Biochemist: A tryptophan sits among aliphatic side chains at this site on a TIGR03086 family protein from Actinomycetes, with charged residues nearby.

The target sequence is MELSEALTDAAARIATVVRGVSPRRLDAATPCPEYSVRRLINHLLYWSPIIEEVGLRKTSSPDRRDDGTPDRTVGDWQGEYLGWLDRIVEAWAPAAAWAGTATVSGRQVPAATIGEKSLVELVVHGWDLARGTGQEYRCPDALAHVVKRVISDTAEETRALGMFGPAVRVEGTAAALDQALAFSGRDPGWRAEPAPV

The starting minibinder is MKPEEFRKTSEDLLDVVDKMEEIEEMKNMAEYLKEEVKEAIDDPNHIKAIEEYIGKLEKAIEEGDDEEAKRLAKVTLRMLYDILFRGQ

The predicted pose of the binder on its target:
Amino acid sequence: MELSEALTDAAARIATVVRGVSPRRLDAATPCPEYSVRRLINHLLYWSPIIEEVGLRKTSSPDRRDDGTPDRTVGDWQGEYLGWLDRIVEAWAPAAAWAGTATVSGRQVPAATIGEKSLVELVVHGWDLARGTGQEYRCPDALAHVVKRVISDTAEETRALGMFGPAVRVEGTAAALDQALAFSGRDPGWRAEPAPV
Amino acid sequence: MKPEEFRKTSEDLLDVVDKMEEIEEMKNMAEYLKEEVKEAIDDPNHIKAIEEYIGKLEKAIEEGDDEEAKRLAKVTLRMLYDILFRGQ
């Protein structure tokens, strides 16, 4: 599976989850300990224009922190984020978007590195969002294998920076997505507690 | 390639590292990474993490472990890229 195809498929799968989020779940926990459902949605919206800009123009200079403010879940965030997913897919569809380097805050970063990180973000946070909102997450083996490869190739530096937890042990017969999640430090068996009333 | 040239190039430095054949090129990469930490990274926790890896890279270079030196150079470059992309 080519990376642009994987990104398109990942976008479609998180889109299904986004459509299914109930407003009652916004304060629920997710498998990502830093993120409630609300905070995770704000994280996804924060990164969406940045990811698109790199794909379209090979440049980004973020000047705001990803701190969940202002809270963008108070409006039509579902419609907004679905629109961003379409724009991201379009921006990264050409092979040229993955080639060469992008200028990020005045420095050259491989475009493929950014695209691969974006893919992992969509799949792993698609799963986080599904689990936090009581939905199933469906990931075909072809997509899960690409994500597992990217996570495996980058885990050392991601852990060293504190972005992944220690790998969780899973059986060698576990589904490919569960293996990828576990390698990122997530419990594939994570279960939501009931949402506050 | 000299340290100042790594900053100016539009080549993918991960590919450049894979193609290195000389120990002096690896030394120049280590010097480039030290300069980038000084100039581009503000967060003390990120500085500590990336400097630890630069130290490992320098040790692998001194020991003549070319395969480990290339591996560590790429890991350290990816740390830099993560910090730059996500912001500080």
């Amino acid at each position: 599976m080519e990376l642009s195809e994987a990104l398109t498929d990942a976008a479609a799968r998180i889109a299904t989850v986004v459509r299914g989020v109930s407003p009652r779940r916004l304060d629920a926990a997710t498998p990502c300990p830093e993120y409630s459902v609300r905070r995770l949605i704000n994280h996804l919206l924060y990164w969406s224009p940045i990811i698109e800009e790199v794909g379209l123009r090979k440049t980004s200079s973020p000047d705001r922190r990803d701190d969940g403010t202002p809270d963008r879940t108070v409006g039509d965030w579902q419609g907004e984020y679905l629109g961003w997913l379409d724009r991201i897919v379009e921006a990264w569809a050409p092979a040229a978007a993955w080639a060469g380097t992008a200028t990020v805050s005045g420095r050259q970063v491989p475009a493929a590195t950014i695209g691969e990180k974006s893919l992992v973000e969509l799949v792993v946070h698609g799963w986080d969002l599904a689990r936090g909102t009581g939905q199933e997450y469906r990931c075909p083996d072809a997509l899960a294998h690409v994500v597992k490869r990217v996570i495996s190739d980058t885990a050392e530096e991601t852990r060293a920076l504190g972005m992944f937890g220690p790998a969780v042990r899973v059986e060698g017969t576990a589904a490919a997505l569960d293996q990828a999640l576990a390698f990122s430090g997530r419990d594939p068996g994570w279960r939501a507690e009931p949402a506050p009333v | 390639m000299k340290p100042e040239e790594f900053r100016k190039t539009s080549e993918d430095l991960l590919d450049v590292v894979d193609k290195m054949e000389e120990i002096e090129e690896m030394k120049n990469m280590a010097e480039y990474l030290k300069e980038e930490v000084k100039e581009a990274i503000d967060d003390p926790n990120h500085i500590k993490a990336i400097e630890e890896y630069i130290g490992k890279l320098e040790k692998a270079i001194e020991e003549g472990d070319d395969e480990e030196a290339k591996r560590l150079a790429k890991v350290t470059l990816r740390m830099l890229y993560d910090i730059l992309f996500r912001g500080q």

Structural biologist: All structures and binding effects here are computed, not measured. The binder's fifth helix supplies most contacts, reaching from the target's E156 and E157 to that tryptophan, W47.

Biochemist: What do E11→A and M79→E do to the binder?

Structural biologist: E11 grazes the target's T101, while M79 lies against its E157 and L161. The pair is predicted to be very harmful, leaving no reliable pose. A carboxylate beside that acidic and nonpolar surface may be the problem.

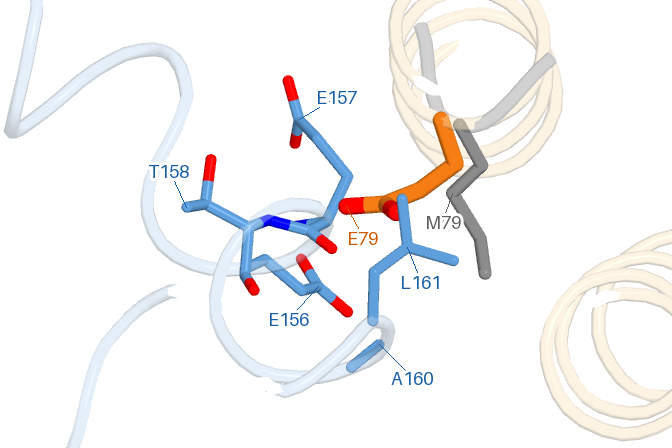
M79→E overlaid on the parent's pose near E157 and L161, with the old side chain gray, the new orange and target residues blue. Dashes in these pictures mark polar contacts in a single prediction; a bond that most other predictions lack is treated as absent in the text.

Biochemist: And S10→F with E11→R?

Structural biologist: Both loop residues meet the target's T101, S10 through a backbone hydrogen bond. This is expected to hurt. F10 rests on the target's Q108 instead, while R11 still grazes T101. The lost bond might contribute.

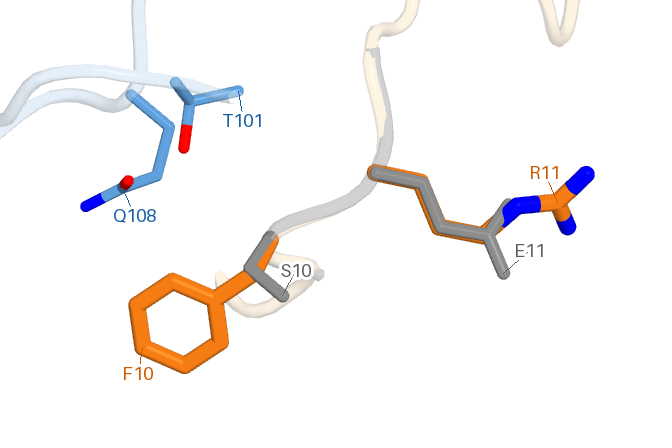
S10→F and E11→R beside target T101 and Q108.

Biochemist: What about Y81→F and F85→V?

Structural biologist: In helix five, Y81 covers the target's V109 and P110, and F85 its W47, I50 and I114. The substitutions are predicted to be harmless, but the parent stays. F81 keeps its partners and V85 trades I50 for V104, suggesting this patch accepts different hydrophobic shapes.

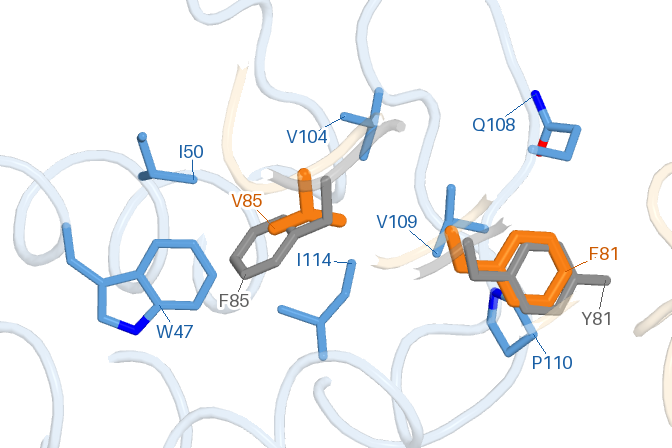
Y81→F and F85→V among target W47, V104, P110 and I114.

Biochemist: How do L14→F and D82→Y fare?

Structural biologist: L14 skims the target's P110 and T113; D82 touches its L161 and forms a salt bridge with K117. The pair is expected to help and becomes the parent. F14 settles on P110, and Y82 spans the target's T113, K117, T154, T158, L161 and M163. Broader packing plausibly outweighs the lost charge pair, though neither substitution is isolated.

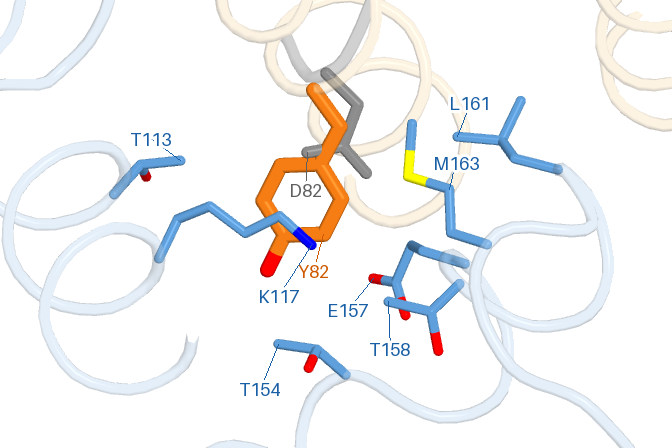
D82→Y amid target T113, K117, T158 and M163.

Biochemist: What happens with H46→F and F85→M?

Structural biologist: H46, in helix four, touches the target's L161; F85 meets its W47, I50, I114 and K117. The prediction is very harmful, with no dependable pose. Either substitution could disturb the fit.

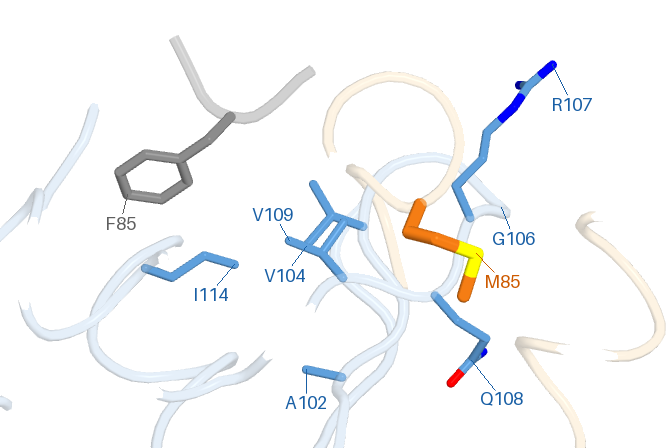
F85→M overlaid on the parent's pose near target V104 and I114.

Biochemist: And A49→R with M79→Q?

Structural biologist: A49 brushes the target's A160 and L161, and M79 contacts both, plus E157. They are expected to hurt badly. No convincing complex emerges. As with glutamate, a polar residue at 79 may suit this surface poorly, though the bulky arginine could also interfere.

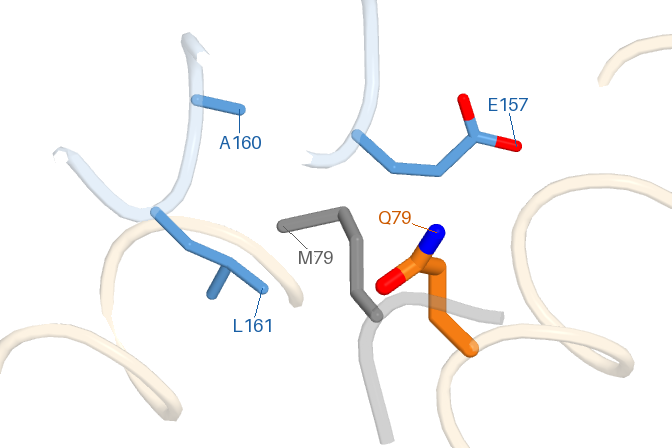
M79→Q overlaid on the parent's pose by target E157, A160 and L161.

Biochemist: What of T9→S and D12→N?

Structural biologist: T9 lightly touches the target's Q108, and D12 rests on its P110. These are predicted to be harmless, and the parent stands. Both contacts persist, as might be expected of such similar side chains.

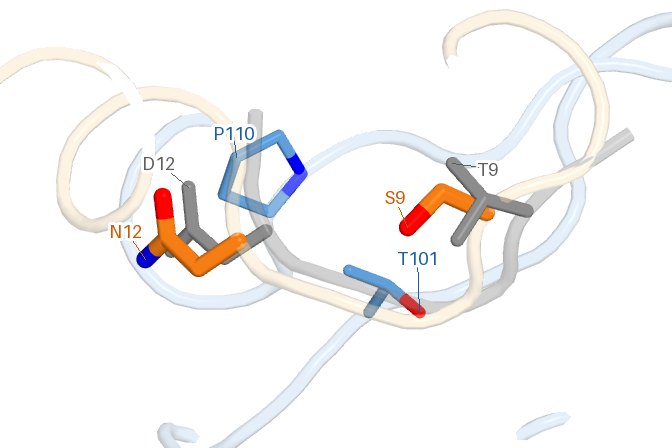
T9→S and D12→N near target T101 and P110.

Biochemist: Suppose F85→M comes with R86→G?

Structural biologist: F85 occupies the target's W47, I50 and I114 patch; R86 touches its W47 and M163, close to the like-charged K117. This combination is predicted to be helpful and is carried forward. M85 contacts the target's I50, V104 and I114, while G86 only grazes W47 and K117. Less repulsion or a freer tail may contribute. Since methionine fits here, suspicion for the earlier loss shifts toward H46→F.

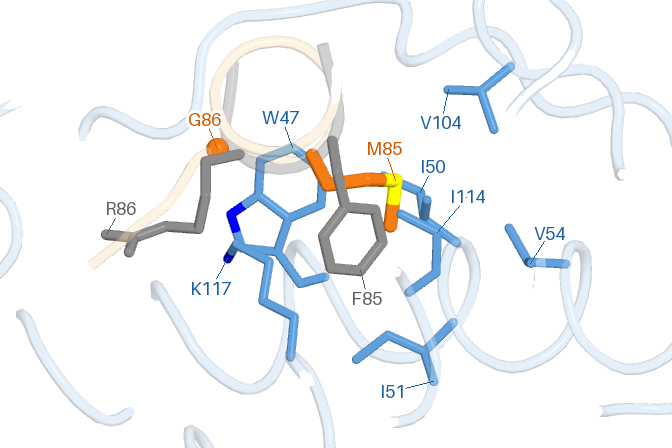
F85→M and R86→G near target W47, I50, I114 and K117.

Biochemist: How about R78→P and L84→I?

Structural biologist: R78 touches the target's T154 and pairs with its E157; L84 leans on its R107. Binding is expected to be hurt severely, and no pose is trustworthy. Proline probably disrupts the main binding helix.

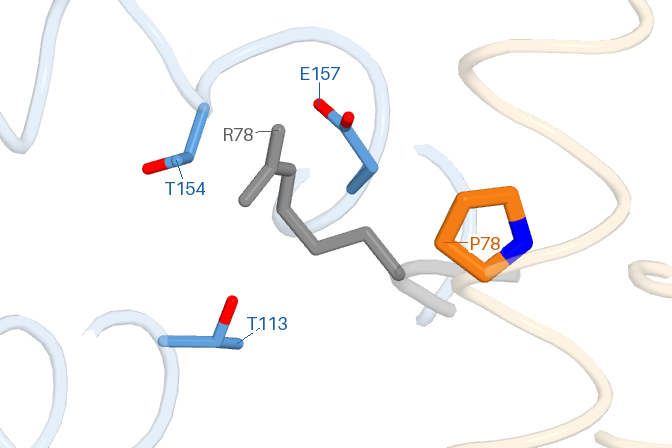
R78→P overlaid on the parent's pose near target T154 and E157.

Biochemist: And S10→N with I23→F?

Structural biologist: S10 makes its backbone bond to the target's T101; I23 has no lasting target contact. The design is predicted to be harmless and is not kept. N10 merely skims T101 and Q108, and F23 stays away. The bond thus seems dispensable, so its loss alone poorly explains the F10 design.

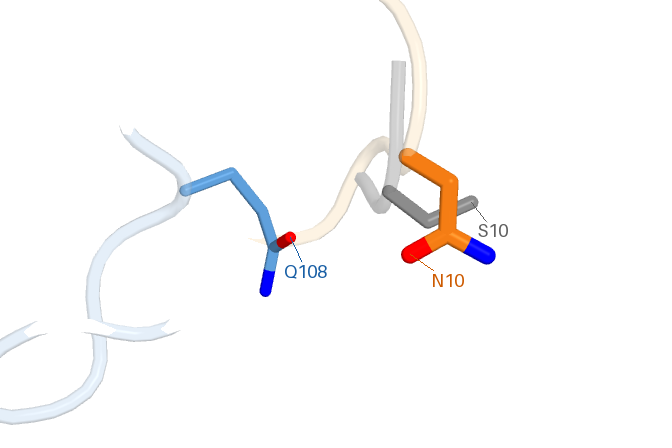
S10→N beside target Q108.

Biochemist: What follows from H46→V and Y82→L?

Structural biologist: H46 meets the target's L161, and Y82 its T113, K117, T158 and M163. Together they are predicted to be highly harmful. Without a credible pose the cause is uncertain, but both sit at the interface, where shorter side chains could leave gaps.

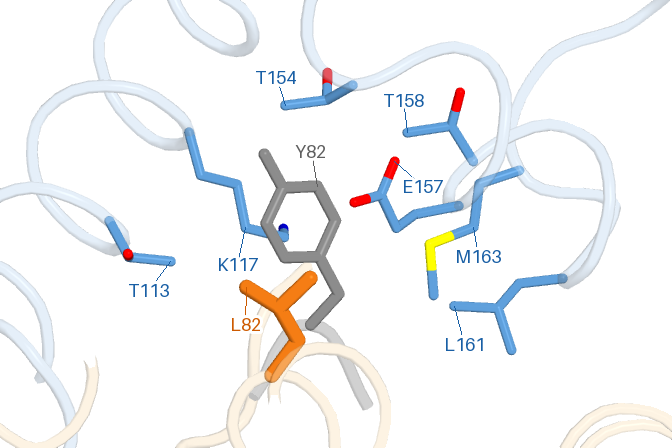
Y82→L overlaid on the parent's pose near target K117, T158 and M163.

Biochemist: Do T9→S and D12→N behave differently on this parent?

Structural biologist: T9 still brushes the target's Q108, and D12 its P110. Again the pair is expected to be harmless, leaving the parent in place. The contacts hold, so the charge at 12 appears unnecessary.

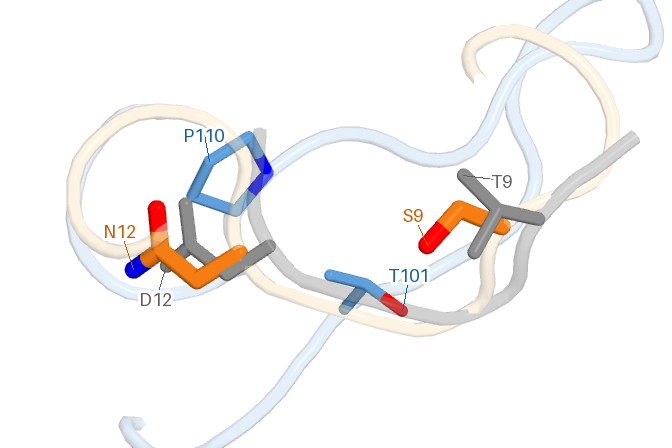
T9→S and D12→N with target T101 and P110.

Biochemist: What about Y53→F and Y82→S?

Structural biologist: Y53 lies on the target's E156 and A160, hydrogen-bonding to E156; Y82 covers the surface around its K117. The prediction is that they hurt. F53 keeps the packing without the bond, and S82 hardly reaches the target's K117, L161 and M163. Either loss could matter.

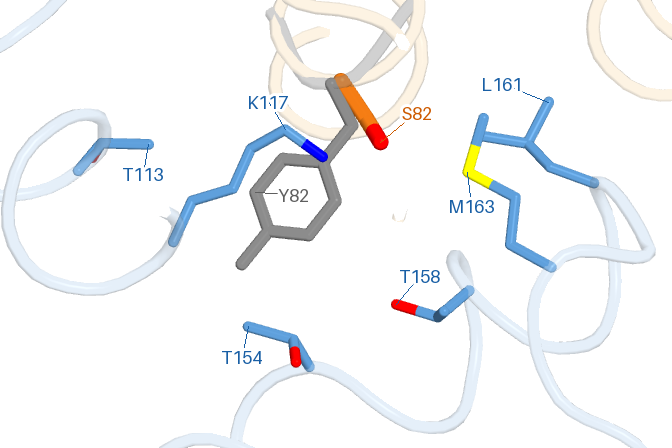
Y82→S facing target K117, L161 and M163.

Biochemist: And R78→M with Q88→A?

Structural biologist: R78 forms its salt bridge with the target's E157. Terminal Q88 touches the target's Y35 and H125 and hydrogen-bonds to H43 and, through backbone, E121. The changes are predicted to be harmless; the parent remains. M78 lies along the target's T113, T154 and E157, while A88 retains only faint contacts. Packing may compensate for the polar interactions.

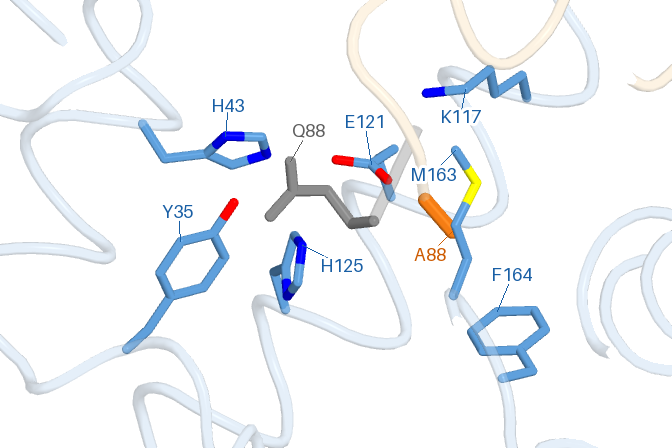
Q88→A near target H43, E121 and H125.

Biochemist: How does Y53→L with Q88→H compare?

Structural biologist: The old residues hydrogen-bond to the target's E156 and H43, respectively. This design is expected to hurt greatly. L53 moves to the target's E157, H88 makes only glancing contacts, and the binder's R71 switches from E156 to E157. Since alanine is tolerated at 88, losing the ring at 53 may drive the rearrangement.

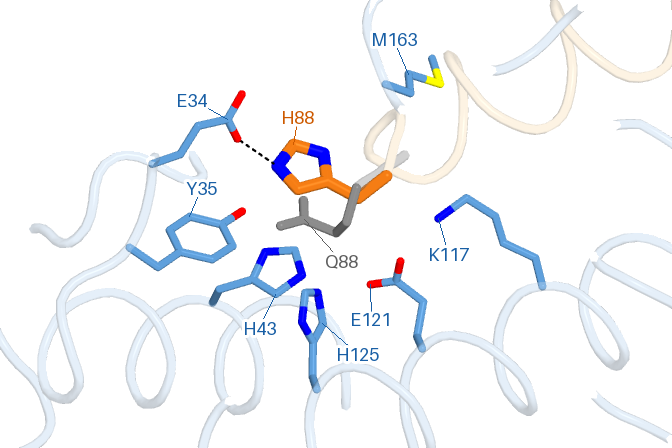
Q88→H among target Y35, H43, E121 and H125.

Biochemist: What if Y82→L accompanies Q88→M?

Structural biologist: Y82 spans the target's T113 to M163, and Q88 bonds to its H43 and E121. The pair is predicted to be harmful. L82 shifts toward the target's E157 and L161, leaving T113 and K117; M88 touches K117 and E121 without hydrogen bonds. Leucine perhaps covers too little. A pose survives, however, which implicates H46→V in the earlier collapse.

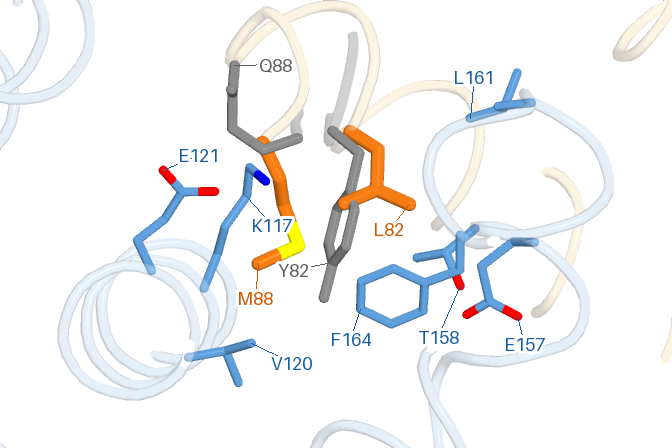
Y82→L and Q88→M near target K117, E121 and L161.

Biochemist: And R7→Q with Y81→F?

Structural biologist: R7 lies against the target's R107 despite their like charges; Y81 touches its V109, P110 and T113. These are expected to hurt. Q7 scarcely reaches R107, and F81 loses T113. Y81→F was tolerated before that contact existed, so either loss could be responsible.

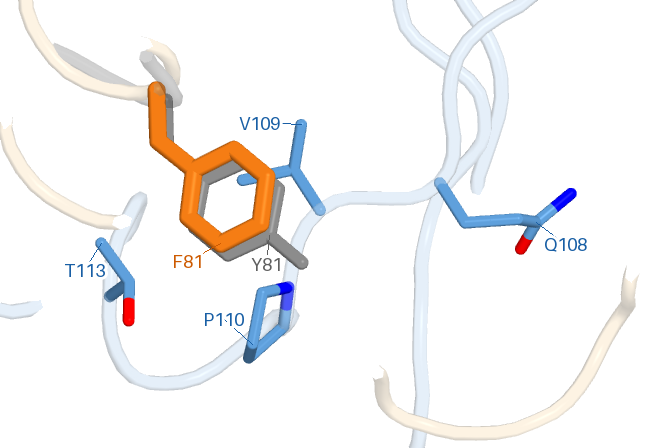
Y81→F beside target V109, P110 and T113.

Biochemist: What about E36→H and Y53→F?

Structural biologist: E36 forms a salt bridge with the target's R107, and Y53 a hydrogen bond with its E156. The predicted effect is harmful. Both replacements keep their packing but lose those polar interactions, which probably accounts for the decline.

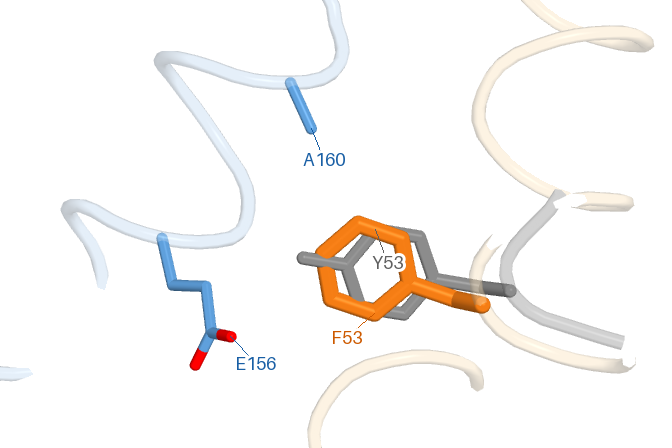
Y53→F beside target E156 and A160.

Biochemist: Which design is best overall?

Structural biologist: The one carrying L14→F, D82→Y, F85→M and R86→G is predicted to bind far better than the start, with a confidently modelled interface.

Its sequence is MKPEEFRKTSEDLFDVVDKMEEIEEMKNMAEYLKEEVKEAIDDPNHIKAIEEYIGKLEKAIEEGDDEEAKRLAKVTLRMLYYILMGGQ

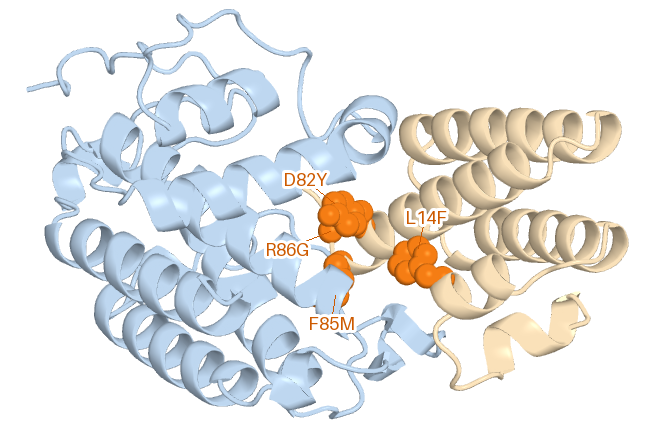
The final complex, target pale blue and binder pale orange, with side chains differing from the start as orange spheres.

Biochemist: What does this target want from a binder?

Structural biologist: The predictions favor an intact fifth helix with broad packing: tyrosine at 82 across the target's K117, T158 and M163, methionine at 79 against its L161, and a hydrophobic residue at 85 by its I50 and I114. Aromatics at 14 and 81 cover the target's P110, and glycine at 86 avoids a positive charge near its K117. They also favor keeping the binder's H46, its Y53 bonded to the target's E156, and its E36 paired with the target's R107.

Because substitutions come in pairs, these preferences are inferences. Binder positions 9 and 12 accept conservative changes. The things to avoid are proline in the binding helix, polar residues at 79, smaller side chains at 82, and replacing H46 or Y53.